User: The target is dihydrofolate reductase from Pseudomonadota.

Target sequence: MNINLIWAQAQDRVIGNHGSMPWHLPEDLAHFRITTKNSPVIMGRKTWESLPSKFRPLPDRRNIILTRQLNWGSEFTNDEVIKANSIESAKTPQITGSGVKEVWVIGGGQIYSQFLELASRIEITEIHESFEGDTLAPKLSLDTWKEVRRIPNVSSSGIKFDFVSYQRIQGEIGQHSLAF

Starting minibinder sequence: MESPEEIFELLYAIMKFVDDERAEEMFKEVFRYREKYRKTGDEEDYKKFKELADELLEYLEKLSQ

This is the structural model for those sequences.
């Protein structure tokens, strides 16, 4: 089972968060929906709470909410919404579901940094605009992450952006720490 | 929650999960008037932005049923 990350960022790794989203990219909305379709999603509690209650849980997928709050989520009695109290538990079949091949981390910004060490793949929409923002995407080490695909685009409003795929470089991570 | 940025961010989060042509056209108009209000500061542009945002939210609520 693979853990993957997906986000959109402006120049200087500014990611969309509360209070500053100066772009409208329907192509990115579609890309997000297609990429995450039918996969479990992992989000932080604050991201979950930012959705109006009528629009949560996200349909047709398991919603995994990462939080250490003990009382959070006691009202959820089926497998549509599941609390994970740690990064380690969030990758278990008990949380992600049996036979699941991949899960997608969808935010917010602090959650991306926490899952980065476990991630196999990152899908980034790189928007060629400068915007002010107080939340940054994690910086990717070129020793660990390799760009494997870049699809340039221009929105109907003239904004240039790329869909970029990064893969973890195999053989550099704890998989090879089997030696004592 | 009354700033145009906060309203737009809410709609953006919902729109990530909506595959509907009419919703996308409405969202485009919400964005257009947010940008117009940002440039003009005209209260009439804010009123139009808010009206369009509320209409989109109502439409999205119907789709979620």
């Amino acid at each position: 089972m693979n853990i993957n990350l997906i986000w959109a960022q402006a120049q200087d790794r500014v990611i969309g968060n509360h209070g500053s989203m100066p772009w409208h990219l329907p192509e990115d909305l579609a890309h997000f929906r297609i990429t995450t379709k039918n996969s479990p999603v992992i989000m932080g509690r604050k991201t979950w709470e930012s959705l109006p209650s009528k629009f949560r849980p996200l349909p047709d997928r398991r919603n995994i909410i990462l939080t250490r709050q003990l009382n959070w989520g006691s009202e959820f009695t089926n497998d549509e919404v599941i609390k994970a109290n740690s990064i380690e538990s969030a990758k278990t079949p008990q949380i992600t579901g049996s036979g699941v091949k991949e899960v997608w981390v969808i935010g917010g910004g602090q959650i991306y940094s926490q899952f980065l060490e476990l991630a196999s793949r990152i899908e980034i929409t790189e928007i060629h605009e400068s915007f002010e923002g107080d939340t940054l995407a994690p910086k990717l080490s070129l020793d660990t992450w390799k760009e494997v695909r870049r699809i340039p685009n221009v929105s109907s409003s003239g904004i240039k952006f790329d869909f970029v795929s990064y893969q973890r470089i195999q053989g550099e991570i704890g998989q090879h720490s089997l030696a004592f | 929650m009354e700033s145009p940025e906060e309203i737009f961010e809410l709609l953006y989060a919902i729109m990530k999960f909506v595959d509907d042509e009419r919703a996308e056209e409405m969202f485009k108009e919400v964005f257009r008037y947010r940008e117009k209000y940002r440039k003009t500061g005209d209260e009439e542009d804010y009123k139009k932005f808010k009206e369009l945002a509320d209409e989109l939210l109502e439409y999205l609520e119907k789709l979620s049923q």

Advisor: All structures and effects described here come from computation, not from experiment.

User: What do the binder changes Phe8His and Leu10Phe do together in helix 1?

Advisor: Predicted binding is essentially unchanged, so the starting design remains the incumbent. Phe8 rests against target His24, whereas histidine only grazes target Met21, Trp23 and His24. At position 10, either side chain meets target Pro52.

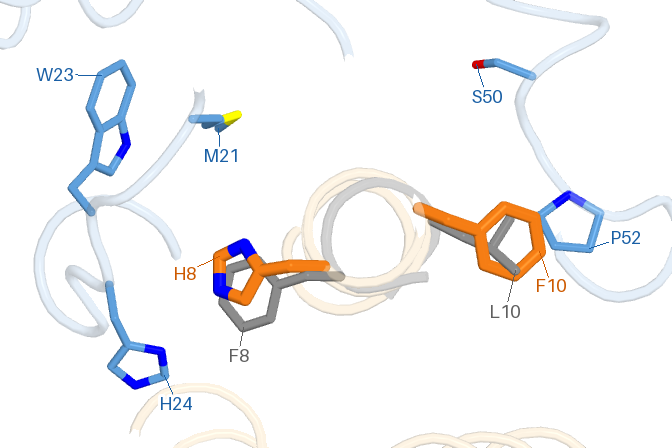
Phe8His and Leu10Phe, with old side chains in gray, new ones in orange, and target residues including His24 and Pro52 in blue. Only one of the repeated predictions is pictured each time, with dashes for its possible hydrogen bonds; the text counts only contacts that most of the models share.

User: What about Glu61Tyr, in helix 3?

Advisor: It is predicted to be tolerated, without a gain, and is not kept. Tyrosine still lies against target Lys54 and Phe55 but gives up the salt bridge to Lys54, suggesting that this charge pair is dispensable.

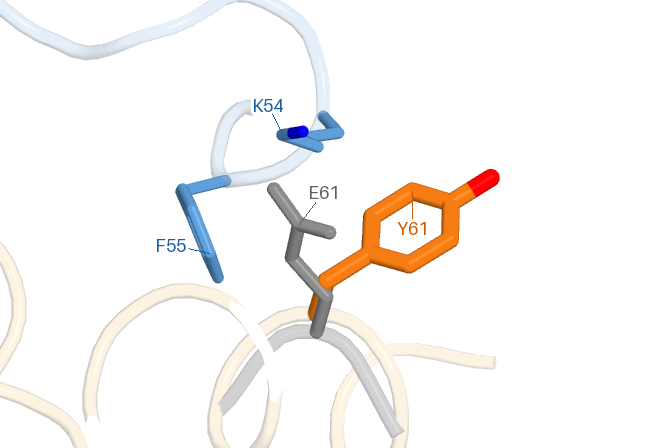
Glu61Tyr beside target Lys54 and Phe55.

User: And Glu5Asn, early in helix 1?

Advisor: The mutant ranks about level with the incumbent, which stays. Glu5 has no stable partner on the target, while asparagine reaches target Gly19 and Ser20. Extra contact alone need not improve a design.

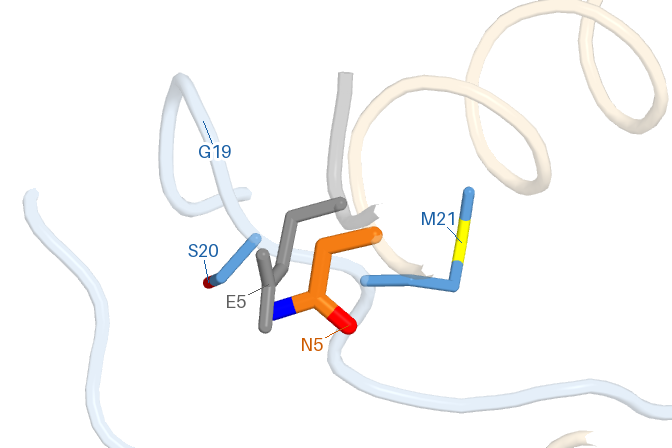
Glu5Asn near target Gly19, Ser20 and Met21.

User: How does Leu10Trp with Tyr12Lys fare?

Advisor: It ranks lower. In the incumbent, Leu10 touches target Pro52, and Tyr12 nestles among target Met21, Trp23 and Leu29. The mutant cannot be placed reliably, so its contacts are unknown. Tryptophan's bulk or a charge among nonpolar neighbors could be responsible.

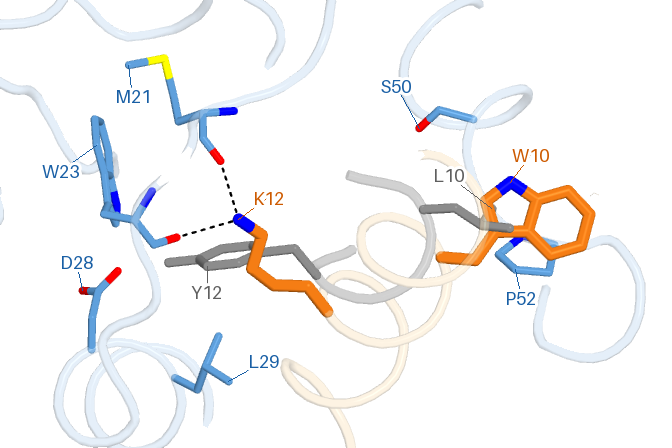
Leu10Trp and Tyr12Lys with target Met21, Trp23, Leu29 and Pro52.

User: What happens with Glu24Met, in helix 2?

Advisor: Predicted binding is greatly improved, and this mutant becomes the incumbent. A salt bridge to target Arg33 gives way to packing against that residue. Binder Glu9 gains a hydrogen bond to target His24, and binder Tyr12 one to the backbone of target Leu25, while binder Glu61 loses its packing. A flexible, nonpolar side chain may let the helices settle more favorably.

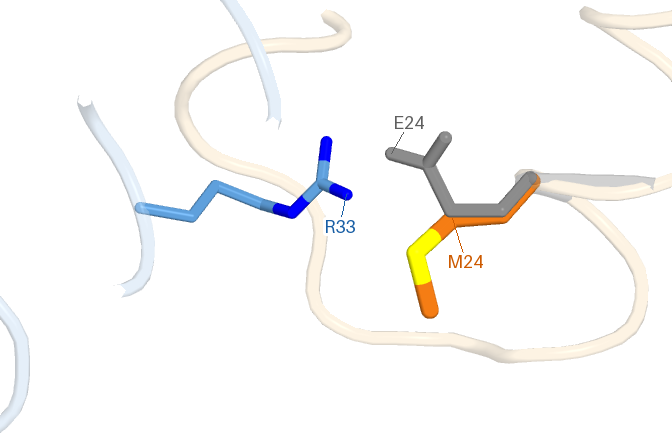
Glu24Met beside target Arg33, with the old binder superimposed on the new pose.

User: Suppose Lys16Leu and Glu35Thr are added to that.

Advisor: The pair is strongly disfavored by the calculation. Binder Lys16 lies against target Leu29 and Phe32, and binder Glu35 against target Ser157. The mutant has no dependable binding geometry, so neither change can be singled out.

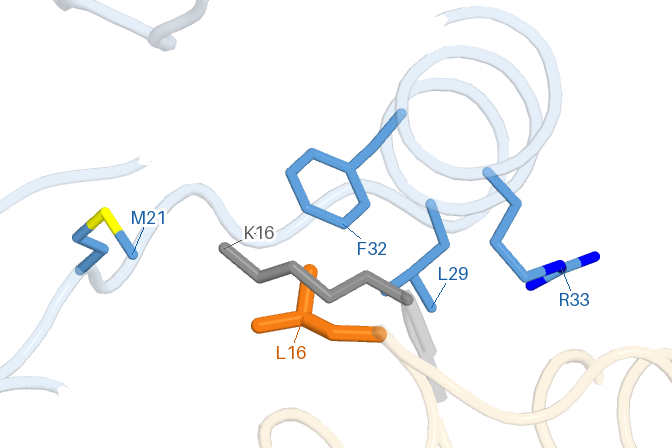
Lys16Leu near target Leu29, Phe32 and Arg33.

User: What about Glu5Asn together with Leu11Gly?

Advisor: This mutant ranks far lower. Neither position steadily touches the target before or after, yet binder Met24 loses target Arg33, and binder Phe31 and Glu35 lose target Ser157. Since Glu5Asn alone is tolerated in the starting design, glycine is the likelier cause, perhaps by destabilizing helix 1.

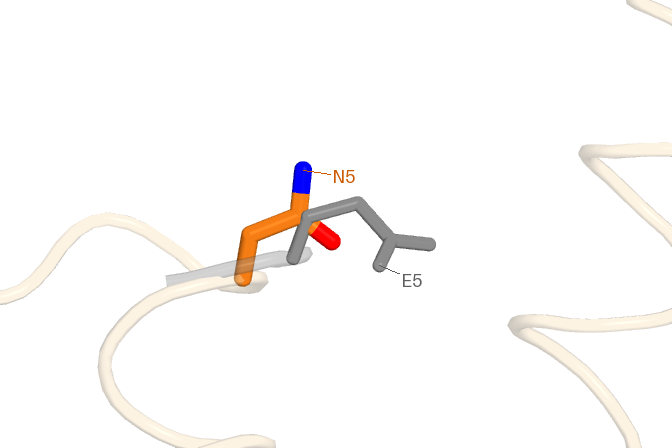
Glu5Asn, with no target residue near enough to be drawn.

User: How do Phe8Tyr and Ala13Leu do, both in helix 1?

Advisor: They are predicted to be advantageous, and both join the incumbent. Where Phe8 simply leans on target His24, tyrosine hydrogen-bonds to it and to the backbone of target Trp23, and touches target Met21. Leu13 reaches target Leu51, where alanine has no lasting contact. The binder shifts, bringing its Leu10 against Leu51 too and parting its Glu9 from His24. Both the added hydroxyl and the larger nonpolar side chain may contribute.

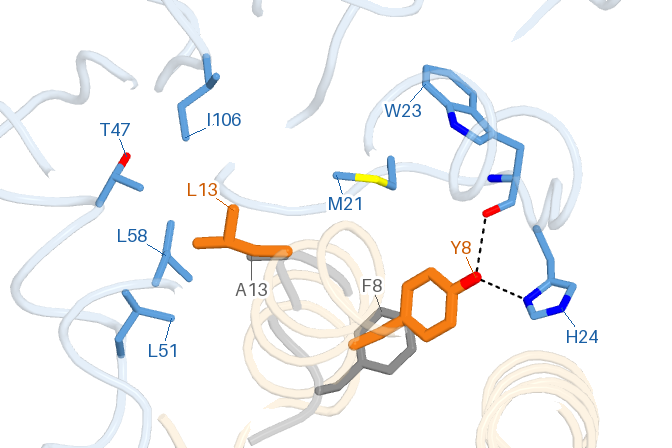
Phe8Tyr and Ala13Leu with target Met21, Trp23, His24 and Leu51, the old binder overlaid on the new pose.

User: And Asp19Gln, in the loop after helix 1, with Glu61Tyr?

Advisor: Predicted binding is reduced. Gln19 stays against target Arg33 and Tyr61 against target Lys54, but both salt bridges disappear, as does position 61's contact with target Phe55. The earlier tolerance of Glu61Tyr points toward the loss of Asp19's charge, though the background now differs.

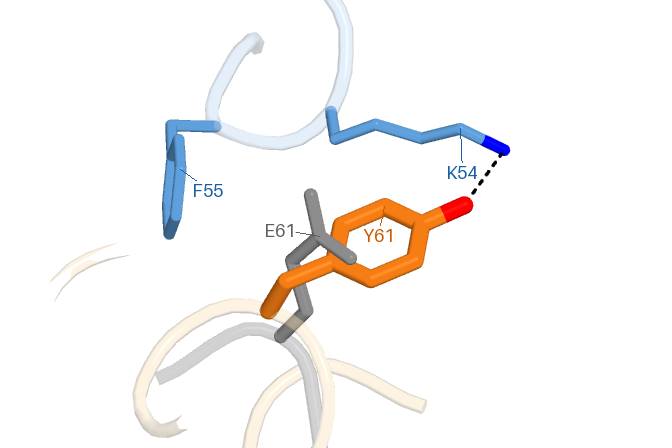
Glu61Tyr with target Lys54 and Phe55.

User: What comes of Tyr12Met plus Phe17Trp?

Advisor: The calculation strongly disfavors them. Binder Tyr12 now hydrogen-bonds to target Asp28 besides its nonpolar contacts, and binder Phe17 sits among target Phe32, Leu58, Pro59 and Arg61. No trustworthy pose emerges for the mutant. Methionine lacks the hydroxyl, and tryptophan may be too large for that pocket.

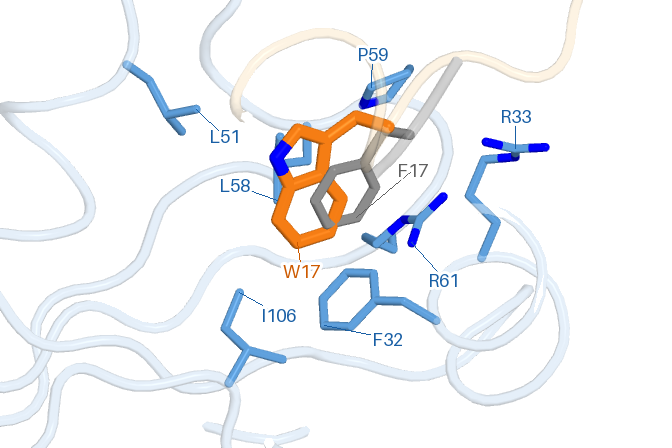
Phe17Trp amid target Phe32, Leu58, Pro59 and Arg61.

User: What does Tyr8Leu do on its own?

Advisor: Predicted binding is sharply reduced. Leucine holds none of tyrosine's contacts with target Met21, Trp23 and His24, and binder Glu5, Phe17 and Phe27 also lose contacts. This suggests that the ring and its hydroxyl help position the whole binder.

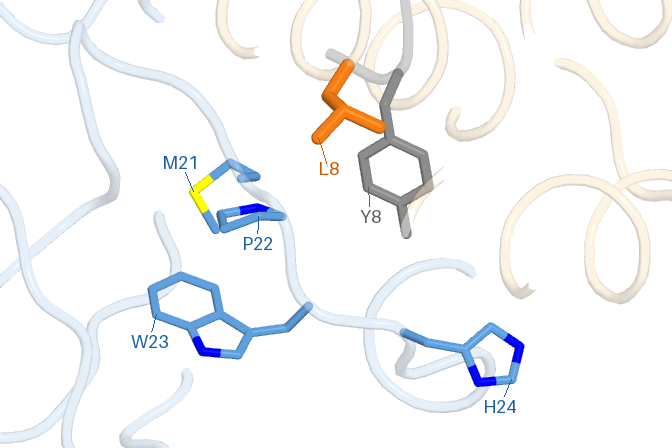
Tyr8Leu beside target Met21, Pro22, Trp23 and His24.

User: How about Ile14Leu with Glu35Gln?

Advisor: The mutant ranks higher and becomes the incumbent. Either residue at position 14 meets target Phe55, neither at position 35 steadily touches the target, and binder Lys16 loses target Leu29. These contacts do not explain the gain, although leucine generally suits a helix better than isoleucine does.

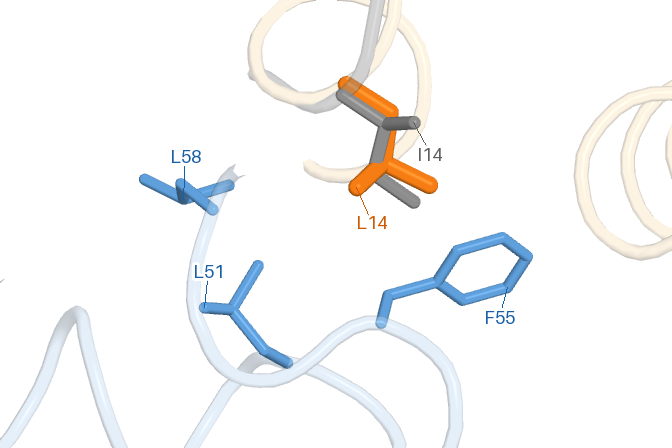
Ile14Leu near target Leu51, Phe55 and Leu58.

User: And Arg34Lys, in helix 2?

Advisor: Predicted binding is about unchanged, and arginine stays. Its hydrogen bond to the backbone of target Met21 gives way to glancing contact with that loop, and binder Tyr8 loses its packing against Met21. Neither interaction appears essential.

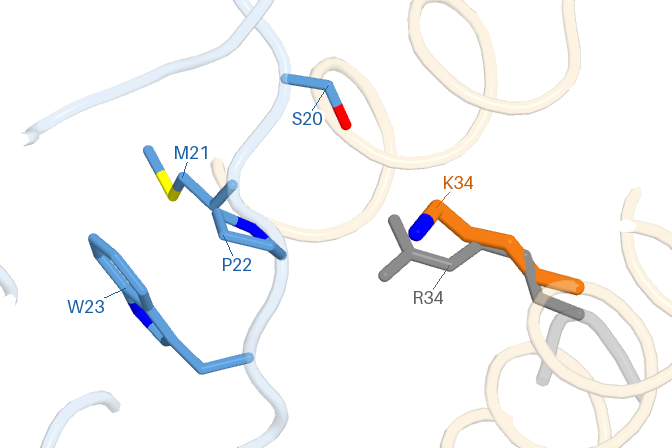
Arg34Lys alongside target Ser20, Met21 and Pro22.

User: What is the effect of Leu13Tyr and Val18Gln?

Advisor: Together they are predicted to be very damaging. In the incumbent, Leu13 presses on target Leu51, while Val18, in the loop, only brushes target Arg33. The mutant's placement is uncertain. Tyrosine may crowd a site that suits leucine, but the loop change could also matter.

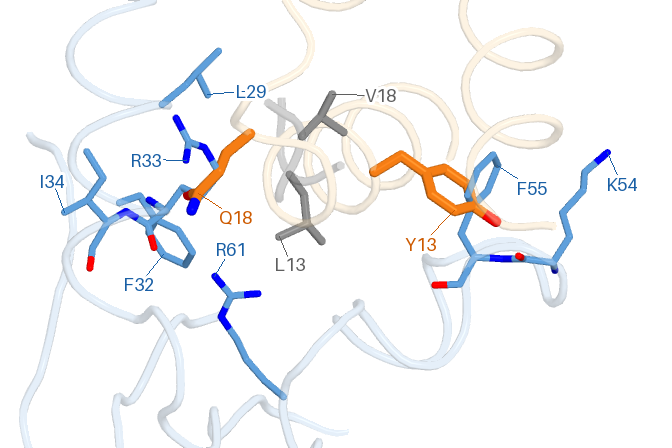
Leu13Tyr and Val18Gln overlaid on the earlier design's pose, with target Phe32, Arg33 and Phe55.

User: What about Asp19Lys with Phe27Tyr?

Advisor: This mutant ranks lower. Lys19 still touches target Arg33, but like charges replace the salt bridge. Tyr27 keeps phenylalanine's contacts with target His24 and Leu29, and binder Lys28 gains His24, yet binder Tyr8 loses its hydrogen bonds. Charge repulsion, disturbance around His24, or both may be at work.

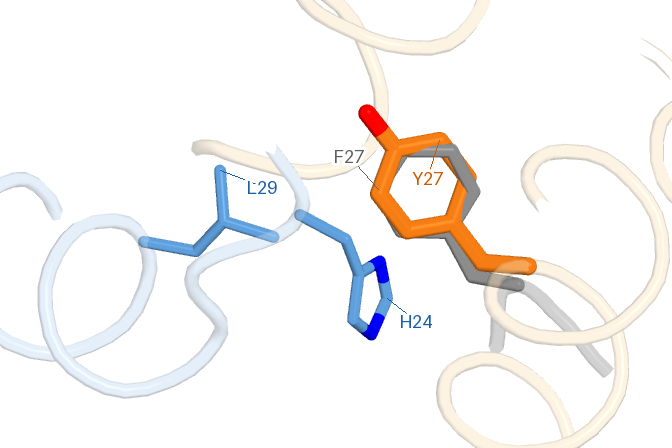
Phe27Tyr beside target His24 and Leu29.

User: How does Lys16Phe fare?

Advisor: It is heavily disfavored by the calculation. The ring keeps lysine's contact with target Phe32 and adds target Leu29, but binder Leu10 leaves target Leu51, and binder Tyr12 loses its hydrogen bond to target Asp28. Taken with the mutant containing Lys16Leu, this hints that lysine's charge or flexibility matters more than added nonpolar surface.

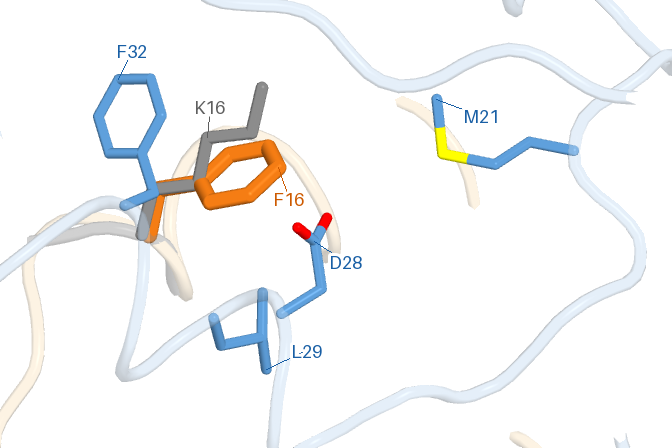
Lys16Phe with target Asp28, Leu29 and Phe32.

User: Which design is best overall?

Advisor: The incumbent carrying Phe8Tyr, Ala13Leu, Ile14Leu, Glu24Met and Glu35Gln. It ranks far higher than the start, and its interface is predicted with confidence.

Final sequence: MESPEEIYELLYLLMKFVDDERAMEMFKEVFRYRQKYRKTGDEEDYKKFKELADELLEYLEKLSQ

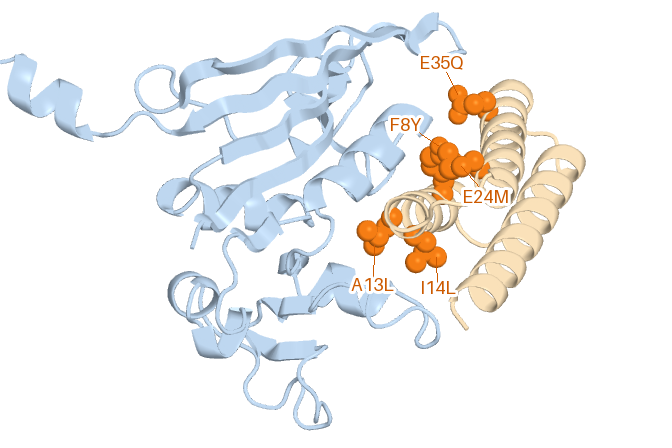
The final complex, with the target in pale blue, the binder in pale orange, and side chains that differ from the start as orange spheres.

User: So what does this target want from a binder?

Advisor: The predictions favor an interface carried mainly by helix 1. Binder Tyr8 supplies hydrogen bonds to target Trp23 and His24, and binder Tyr12 combines aromatic packing with a hydrogen bond to target Asp28. Leucines at binder positions 10, 13 and 14 cover target Leu51, Pro52 and Phe55, while binder Phe17 sits by target Phe32 and Leu58. Several of these preferences rest on paired changes.

Elsewhere in the binder, the calculation favors lysine at 16, methionine over glutamate at 24, finally lying against target Pro26 and Leu29, and probably an acidic residue at 19, facing target Arg33. Positions 5, 34 and 61 appear more forgiving.

The predictions argue against leucine at 8 and nonpolar replacements at 16. Less directly, they also argue against glycine within helix 1, replacing Tyr12, and bulkier aromatics at 13 or 17.